Mutations in a nanobody against a putative cupin superfamily sugar epimerase

Target, a putative cupin superfamily sugar epimerase from Actinomycetes: MRSDDLIASLDLAPHPEGGCFRRVYTSPLSLGDRAAVTSIYYLMTSAQPEGRLHRNRSDILHYHLEGGPIDYLLLGPDGDLRHERLHADRRDLLVPGGCWKASRLPAGVTYALVAEVVTPGFDFADHEFGTEAALAGSPHLDELRPFLHP

Starting nanobody (VHH, 124 residues): QVQLVESGGGLVQTGDSLRLSCAASGRTFSDAVMGWFRQAPGKERELVAAISWDGTSTYYADFAKGRFTISRDNAKNMLYLRMSSLKPEDTAVYYCAALLAEIKPDRPEGYNYWGQGTQVTVSS

The two are predicted to dock like this:
């Protein structure tokens, strides 16, 4: 499987949101109380084709590197839900800080490899999983429920 | 692969201080959030404290706040837990753990690597 080759060659580890990842870069420069930027490889495979809903304080830029398409469900602070797809004909996506993000592989897709760049750099104090309580009152809860953290 | 080896546990008296150490080998220490967990007999493993890869952010369980201090030395690949004002309730096996994922560090299920644990026993 190509995904097994990627896990080995890129030294990826399982991610609790789903998929596999590795930190690639942490800037020695600061932006406020964080590194200026951090980045990862993120691999989603058909073994776990959904990435759990989460929110970060920082902006996250996504770049499609290899494989099939990957879908994102983005819930903004205004309550609006957007559906975005990354693949060969659209390789970049900005998820602004404060937006909820979930992801999935379309049916029949075996893997997608993405780079994610976080600025200001990732810190766990800024991360939150989506829960039933956090999304209470959203008209989109039913659609997002499969992506909630158990 | 990452190997984590705890040391510094032992038998102490109520009110004593103790410093636990965790030696890491392998490639992931400076890229990982590090955590200390504890497990008393018959209880679930619970977070004590966690520290970001560069040491700038820390997370403490309520029982640890004000008594315990987590720190790290990335040059030596060492993680530390200084415990002060120890109580019999702190008696547990203490585990060093490494979290590679970019998530909140409070749940043991997210951690990728674990040490074998060191026993701390606090007598009354």
């Amino acid at each position: 499987m190509r995904s097994d080759d990627l896990i080995a060659s890129l030294d990826l580890a399982p991610h609790p949101e789903g998929g596999c990842f590795r930190r690639v870069y942490t800037s020695p420069l600061s932006l406020g109380d964080r590194a200026a930027v951090t980045s990862i490889y993120y691999l989603m495979t058909s073994a776990q084709p959904e990435g759990r809903l989460h929110r970060n304080r920082s902006d996250i830029l996504h770049y499609h590197l290899e494989g099939g398409p990957i879908d994102y469900l983005l819930l903004g602070p205004d309550g609006d839900l957007r559906h975005e797809r990354l693949h060969a004909d659209r390789r970049d996506l900005l998820v602004p800080g404060g937006c909820w993000k979930a992801s999935r592989l379309p049916a029949g897709v075996t893997y997608a490899l993405v780079a994610e760049v976080v600025t200001p750099g990732f810190d766990f104090a800024d991360h939150e999983f989506g829960t039933e309580a956090a999304l209470a009152g959203s008209p989109h809860l039913d659609e997002l429920r499969p992506f909630l953290h158990p | 692969q990452v190997q984590l080896v705890e040391s510094g546990g032992g038998l102490v008296q109520t009110g004593d201080s103790l410093r636990l150490s965790c030696a890491a080998s392998g490639r992931t220490f400076s890229d990982a959030v590090m955590g200390w967990f504890r497990q008393a007999p018959g209880k679930e493993r619970e977070l004590v404290a966690a520290i970001s890869w560069d040491g700038t952010s820390t997370y403490y369980a309520d029982f640890a706040k004000g008594r315990f201090t987590i720190s790290r030395d990335n040059a030596k690949n060492m993680l530390y837990l200084r415990m002060s004002s120890l109580k019999p309730e702190d008696t547990a096996v203490y585990y060093c753990a490494a979290l590679l994922a970019e998530i909140k560090p409070d749940r043991p299920e997210g951690y990728n690597y674990w040490g074998q644990g060191t026993q701390v026993t606090v007598s009354s």

Residues are numbered sequentially along each chain, not by an antibody scheme. All structures and outcomes here were computed, so they are plausible predictions that no measurement has checked.

The site combined aromatic rings with charged side chains. In the starting complex, binder Val33 (CDR1), Ser57 and Tyr59 (CDR2) and Pro105 (CDR3) gathered around target Phe124. Binder Leu100, Ala101 and Ile103 in CDR3 covered target His15, Pro16, Phe21 and Phe129. Binder Glu102 formed a salt bridge with target Arg23, and binder Ser57 hydrogen-bonded to target Asp123. This design was the first lead.

The first mutant combined R27Y in CDR1 with A101T in CDR3, and was predicted to be a weaker binder than the lead. Binder Arg27 had formed a salt bridge with target Asp11 while lying near the like-charged target Arg22, and binder Ala101 had rested against target His15 and Phe21. The mutant could not be placed reliably on the target. Losing the ion pair or crowding the rings with a branched threonine could have been responsible, but neither mutation was tried alone. Both were dropped.

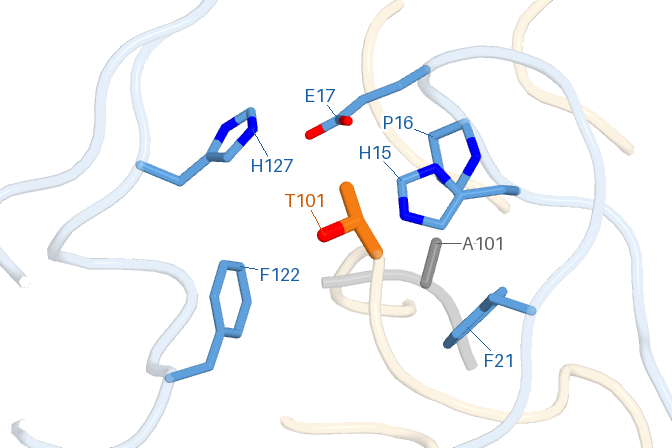
A101T is shown near target His15, Pro16 and Phe21, with the old side chain gray, the new one orange and the target's residues blue. Dashes in these pictures mark polar contacts in a single prediction; a bond that most other predictions lack is treated as absent in the text.

Adding K104G to the starting binder was expected to weaken binding. Binder Lys104, in CDR3, had only grazed target Phe124 and His127, and the mutant's position was too uncertain to read new contacts from. Such light contact explained little, although glycine may have made the loop too flexible in this background. The starting design remained the lead.

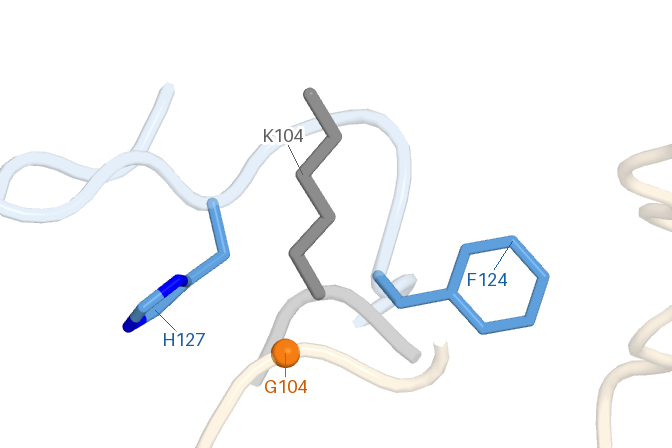
K104G is laid onto the earlier design's pose, beside target Phe124 and His127.

The binder with W53D was predicted to outbind the current lead. In CDR2, Trp53 had lain against target Arg23 and Thr26, whereas the aspartate found no lasting partner. Elsewhere, the backbone of binder Lys104 gained a hydrogen bond to target His127. A small acidic residue may have suited the surroundings of target Arg23 better than a bulky indole, though no salt bridge from it appeared at this stage. W53D was carried forward.

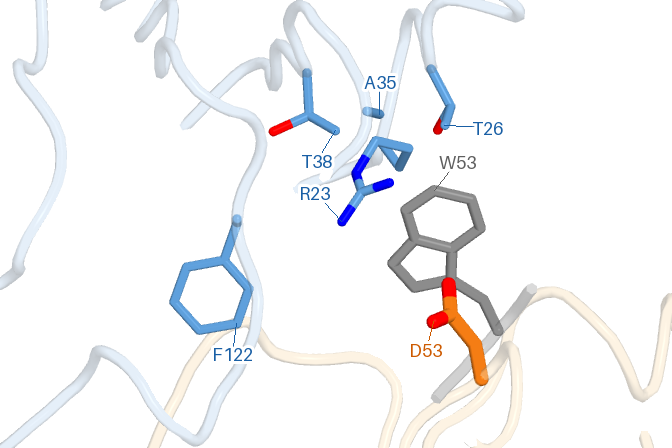
W53D is shown with target Arg23, Thr26 and Phe122.

With K104G made on this new background, modelled binding was far worse than that of the current lead. Binder Lys104 now leaned on target His127 and Phe129 as well as making its backbone hydrogen bond, and the mutant had no dependable placement. Glycine removed the long side chain and may have loosened the backbone too, which could explain the larger penalty here. The mutation was not kept.

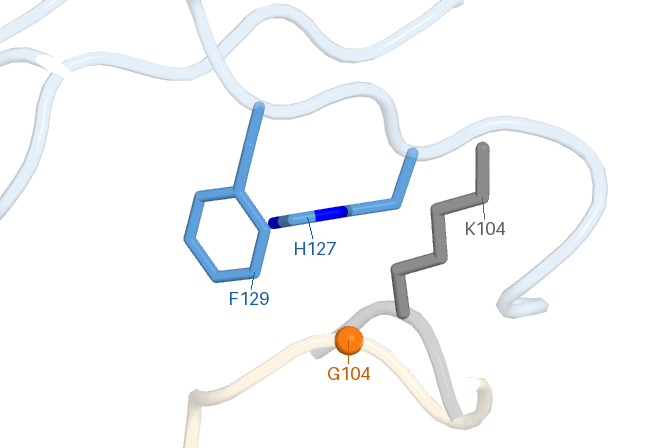
K104G is overlaid on the earlier design's pose, next to target His127 and Phe129.

Following K104I, predicted binding was sharply reduced. The same contacts with target His127 and Phe129 were at stake, and again no trustworthy complex emerged. Hydrophobic bulk apparently could not substitute for lysine, perhaps because isoleucine branches next to the backbone and favors different loop shapes. The lead still carried W53D alone.

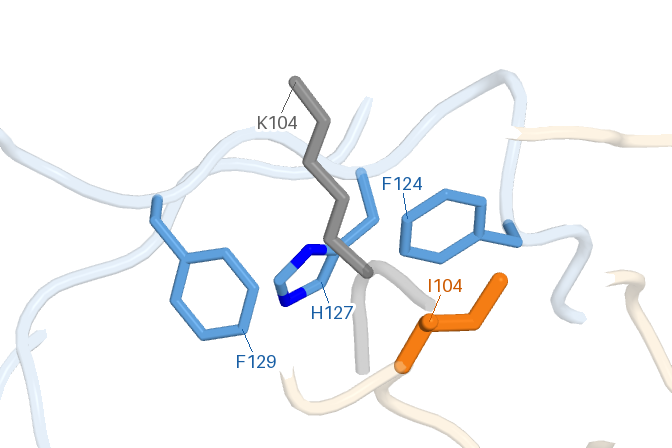
K104I is shown with target Phe124, His127 and Phe129.

The D54N mutant was built from the current lead and was computed to be the stronger binder by a wide margin. Binder Asp54, in CDR2, had sat near another negative charge, target Asp123. The asparagine instead hydrogen-bonded to the backbone of target Asp33, and binder Thr56 gained both a hydrogen bond to that backbone and close contact with the residue. An amide is about the size of a carboxylate, but is neutral and can donate hydrogen bonds, so the mutation probably traded a repulsion for an attraction. This seemed to outweigh two losses, the bond from binder Lys104 to target His127 and the contact of binder Arg107 with target His149. D54N joined the lead.

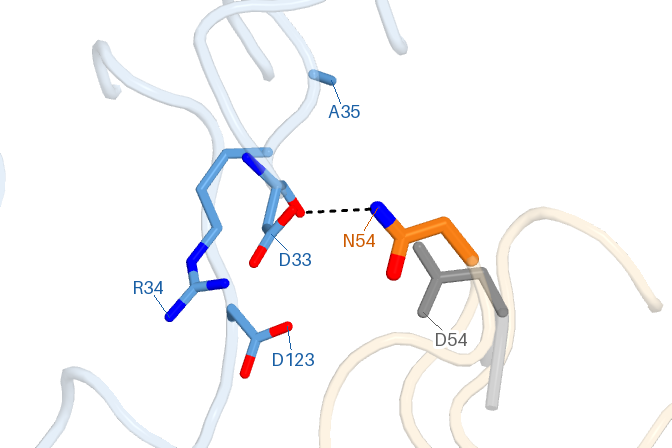
D54N is shown with target Asp33, Arg34, Ala35 and Asp123.

Adding K104G and G110F together was expected to tighten binding. Binder Lys104 now only brushed target His127, and glycine did the same. Further along CDR3, Gly110 had scarcely reached target Pro16, while the phenylalanine settled against target Pro16 and Phe129. Binder Ile103 also gained contact with target Glu17. The new ring plausibly buried nonpolar surface, and the lysine may have become dispensable once its contacts had faded, but neither mutation was tested alone on this background. Both were carried forward.

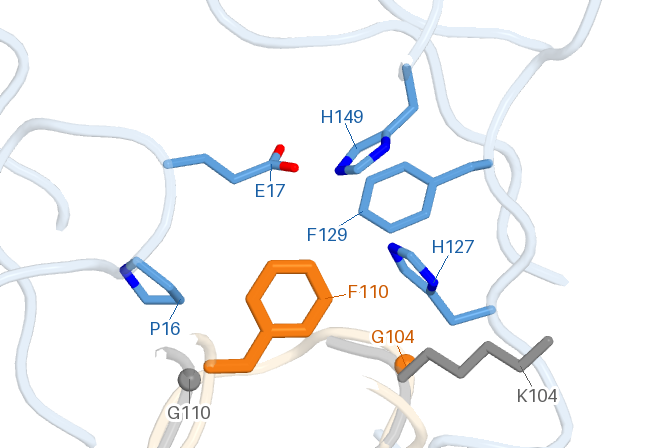
G110F and K104G are shown with target Pro16, Glu17, His127 and Phe129.

After T56N, computed binding was on par with that of the current lead. Like the threonine, binder Asn56 lay against target Asp33 and hydrogen-bonded to its backbone, so the two polar residues appeared to do the same job. The salt bridge between binder Arg27 and target Asp11, absent from the lead by then, returned without evident benefit. Binder Thr56 was retained.

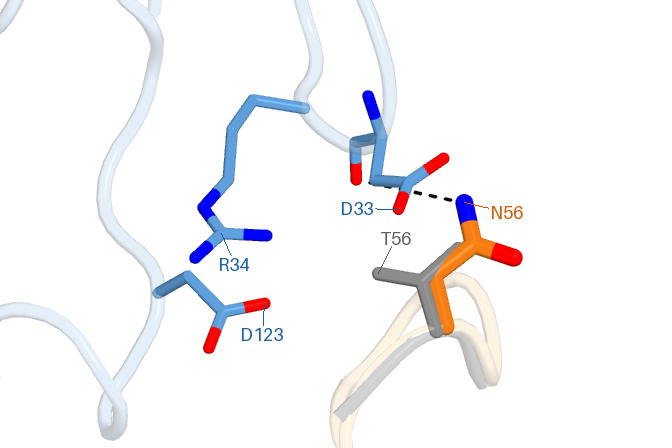
T56N is shown with target Asp33, Arg34 and Asp123.

Following P108A, predicted binding was essentially unaltered. Neither proline nor alanine at this CDR3 position kept a contact with the target, and the loop seemed to manage without proline's rigidity. Binder Arg27 again paired with target Asp11. The lead did not change.

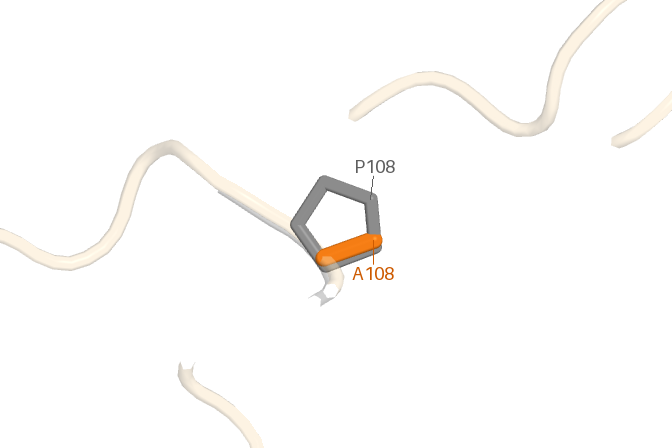
P108A is shown with no target residue close enough to be drawn.

The G104A mutant, built from the current lead, came out as the weaker binder in the model. Binder Gly104 had marginal contact with target His127, and the alanine had equally marginal contact with target Phe129. Binder Ile103 picked up target Phe122 and His127, and binder Phe110 picked up target His149, gains that did not explain the decline. With Phe110 in place, the binder's loop may have preferred a shape more accessible to glycine, which stayed.

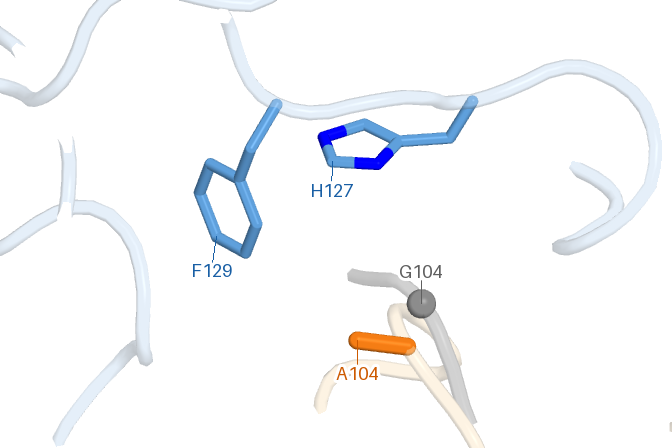
G104A is shown with target His127 and Phe129.

Adding A50L was predicted to make binding much weaker. Binder Ala50, in CDR2, had just reached target Phe124, and leucine pressed fully against it. Binder Glu102 added contact with target Arg23, as did binder Ile103 with target His15 and Phe122. However, hydrogen bonds were lost from binder Asp31 to target Thr26, from binder Ser52 to target Asp123, and from binder Asn54 to the backbone of target Asp33. The larger side chain probably shifted the binder enough to spoil these bonds, which depend closely on distance and angle. A50L was discarded.

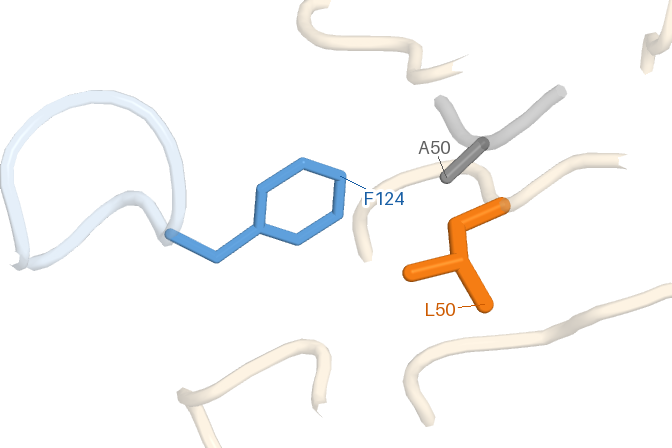
A50L is shown with target Phe124.

The binder with Y59F roughly matched the current lead in predicted affinity. Both rings lay against target Phe124, suggesting that the aromatic surface mattered more than the tyrosine hydroxyl. The salt bridge from binder Arg27 to target Asp11 reappeared, and the lead kept its tyrosine.

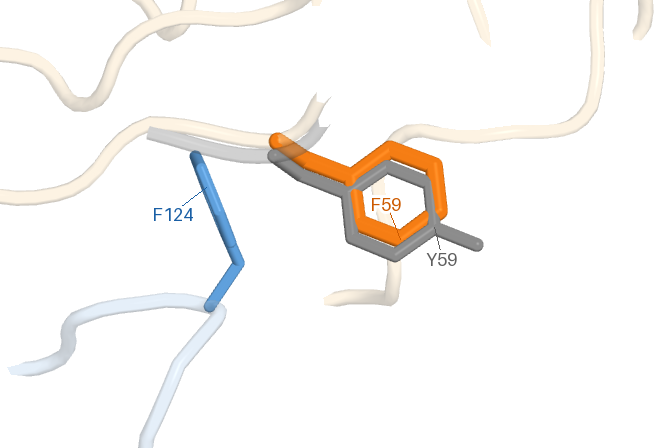
Y59F is shown with target Phe124.

Modelled binding after T56S was about level with that of the current lead. Serine preserved the threonine's contact and backbone hydrogen bond with target Asp33 and added a hydrogen bond to target Asp123, while binder Arg27 once more reached target Asp11. These extra polar contacts may have done little more than replace bonds to water. T56S was not adopted.

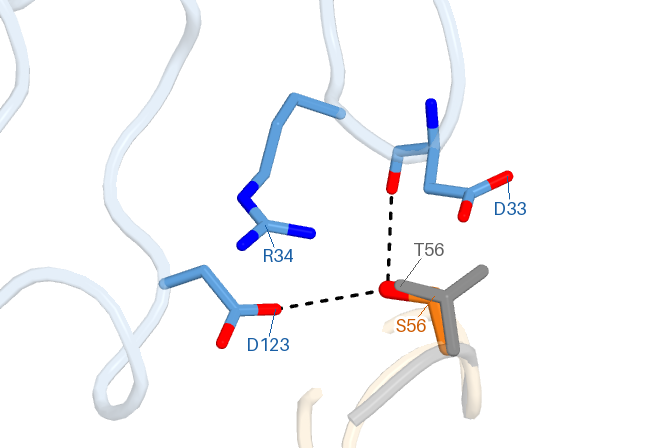
T56S is shown with target Asp33, Arg34 and Asp123.

Following D53S, computed binding was reduced. In the current lead, binder Asp53 had come to form a salt bridge with target Arg23. Serine held no persistent contact, and binder Ala101 lost touch with target His15. Since aspartate had now fared better than both a large and a small neutral residue, its charge was the likely advantage, and it was kept.

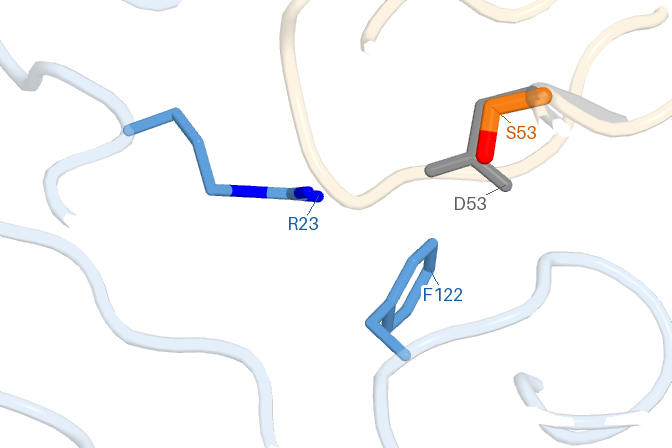
D53S is shown with target Arg23 and Phe122.

The I51Y mutant was built from the current lead and was predicted to be the weaker of the two. Either side chain at this CDR2 position only skimmed target Phe124. Binder Asn54, however, moved its hydrogen bond from the backbone of target Asp33 to that of target Phe122, and binder Asp31 lost its bond to target Thr26. The bulkier tyrosine may have acted indirectly by repositioning the loop. It was not carried forward.

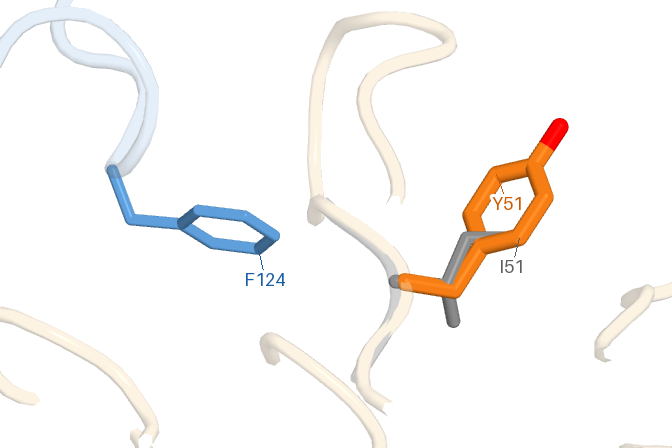
I51Y is shown with target Phe124.

The best design overall carried W53D, D54N, K104G and G110F. It was predicted to bind far better than the starting nanobody, and its interface was modelled with confidence.

Final sequence: QVQLVESGGGLVQTGDSLRLSCAASGRTFSDAVMGWFRQAPGKERELVAAISDNGTSTYYADFAKGRFTISRDNAKNMLYLRMSSLKPEDTAVYYCAALLAEIGPDRPEFYNYWGQGTQVTVSS

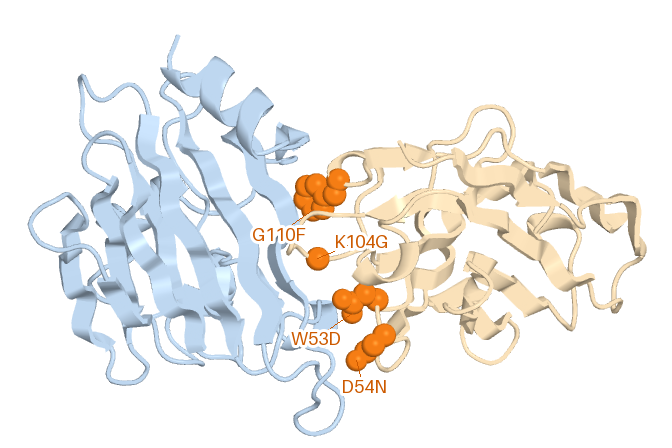
The whole final complex is shown with the target pale blue, the binder pale orange and the side chains that differ from the start as orange spheres.

The predictions favored a binder that covered two largely nonpolar patches. Target Phe124 was surrounded by binder Val33, Ser52, Ser57, Pro105 and an aromatic ring at 59, either tyrosine or phenylalanine. Target His15, Pro16, Phe21 and Phe129 were covered by binder Leu100, Ala101, Ile103 and Phe110, the last favored as a pair with Gly104. Around these patches, the preferred binder had acidic residues at 53 and 102 for target Arg23, and a neutral amide at 54 and a small polar residue at 56 for the backbone of target Asp33. Binder Asp31 hydrogen-bonded to target Thr26, binder Ser52 and Ser57 to target Asp123, and binder Arg107 to target His149.

The predictions disfavored a negative charge at binder position 54, loss of the charge at 53, and added bulk at 50 or 51. Binder position 104 depended on context: replacing lysine alone was costly in the early leads, while glycine was preferred to alanine alongside Phe110. Extra contacts did not by themselves improve predicted binding, least of all when they came at the expense of the hydrogen bonds made by CDR1 and CDR2.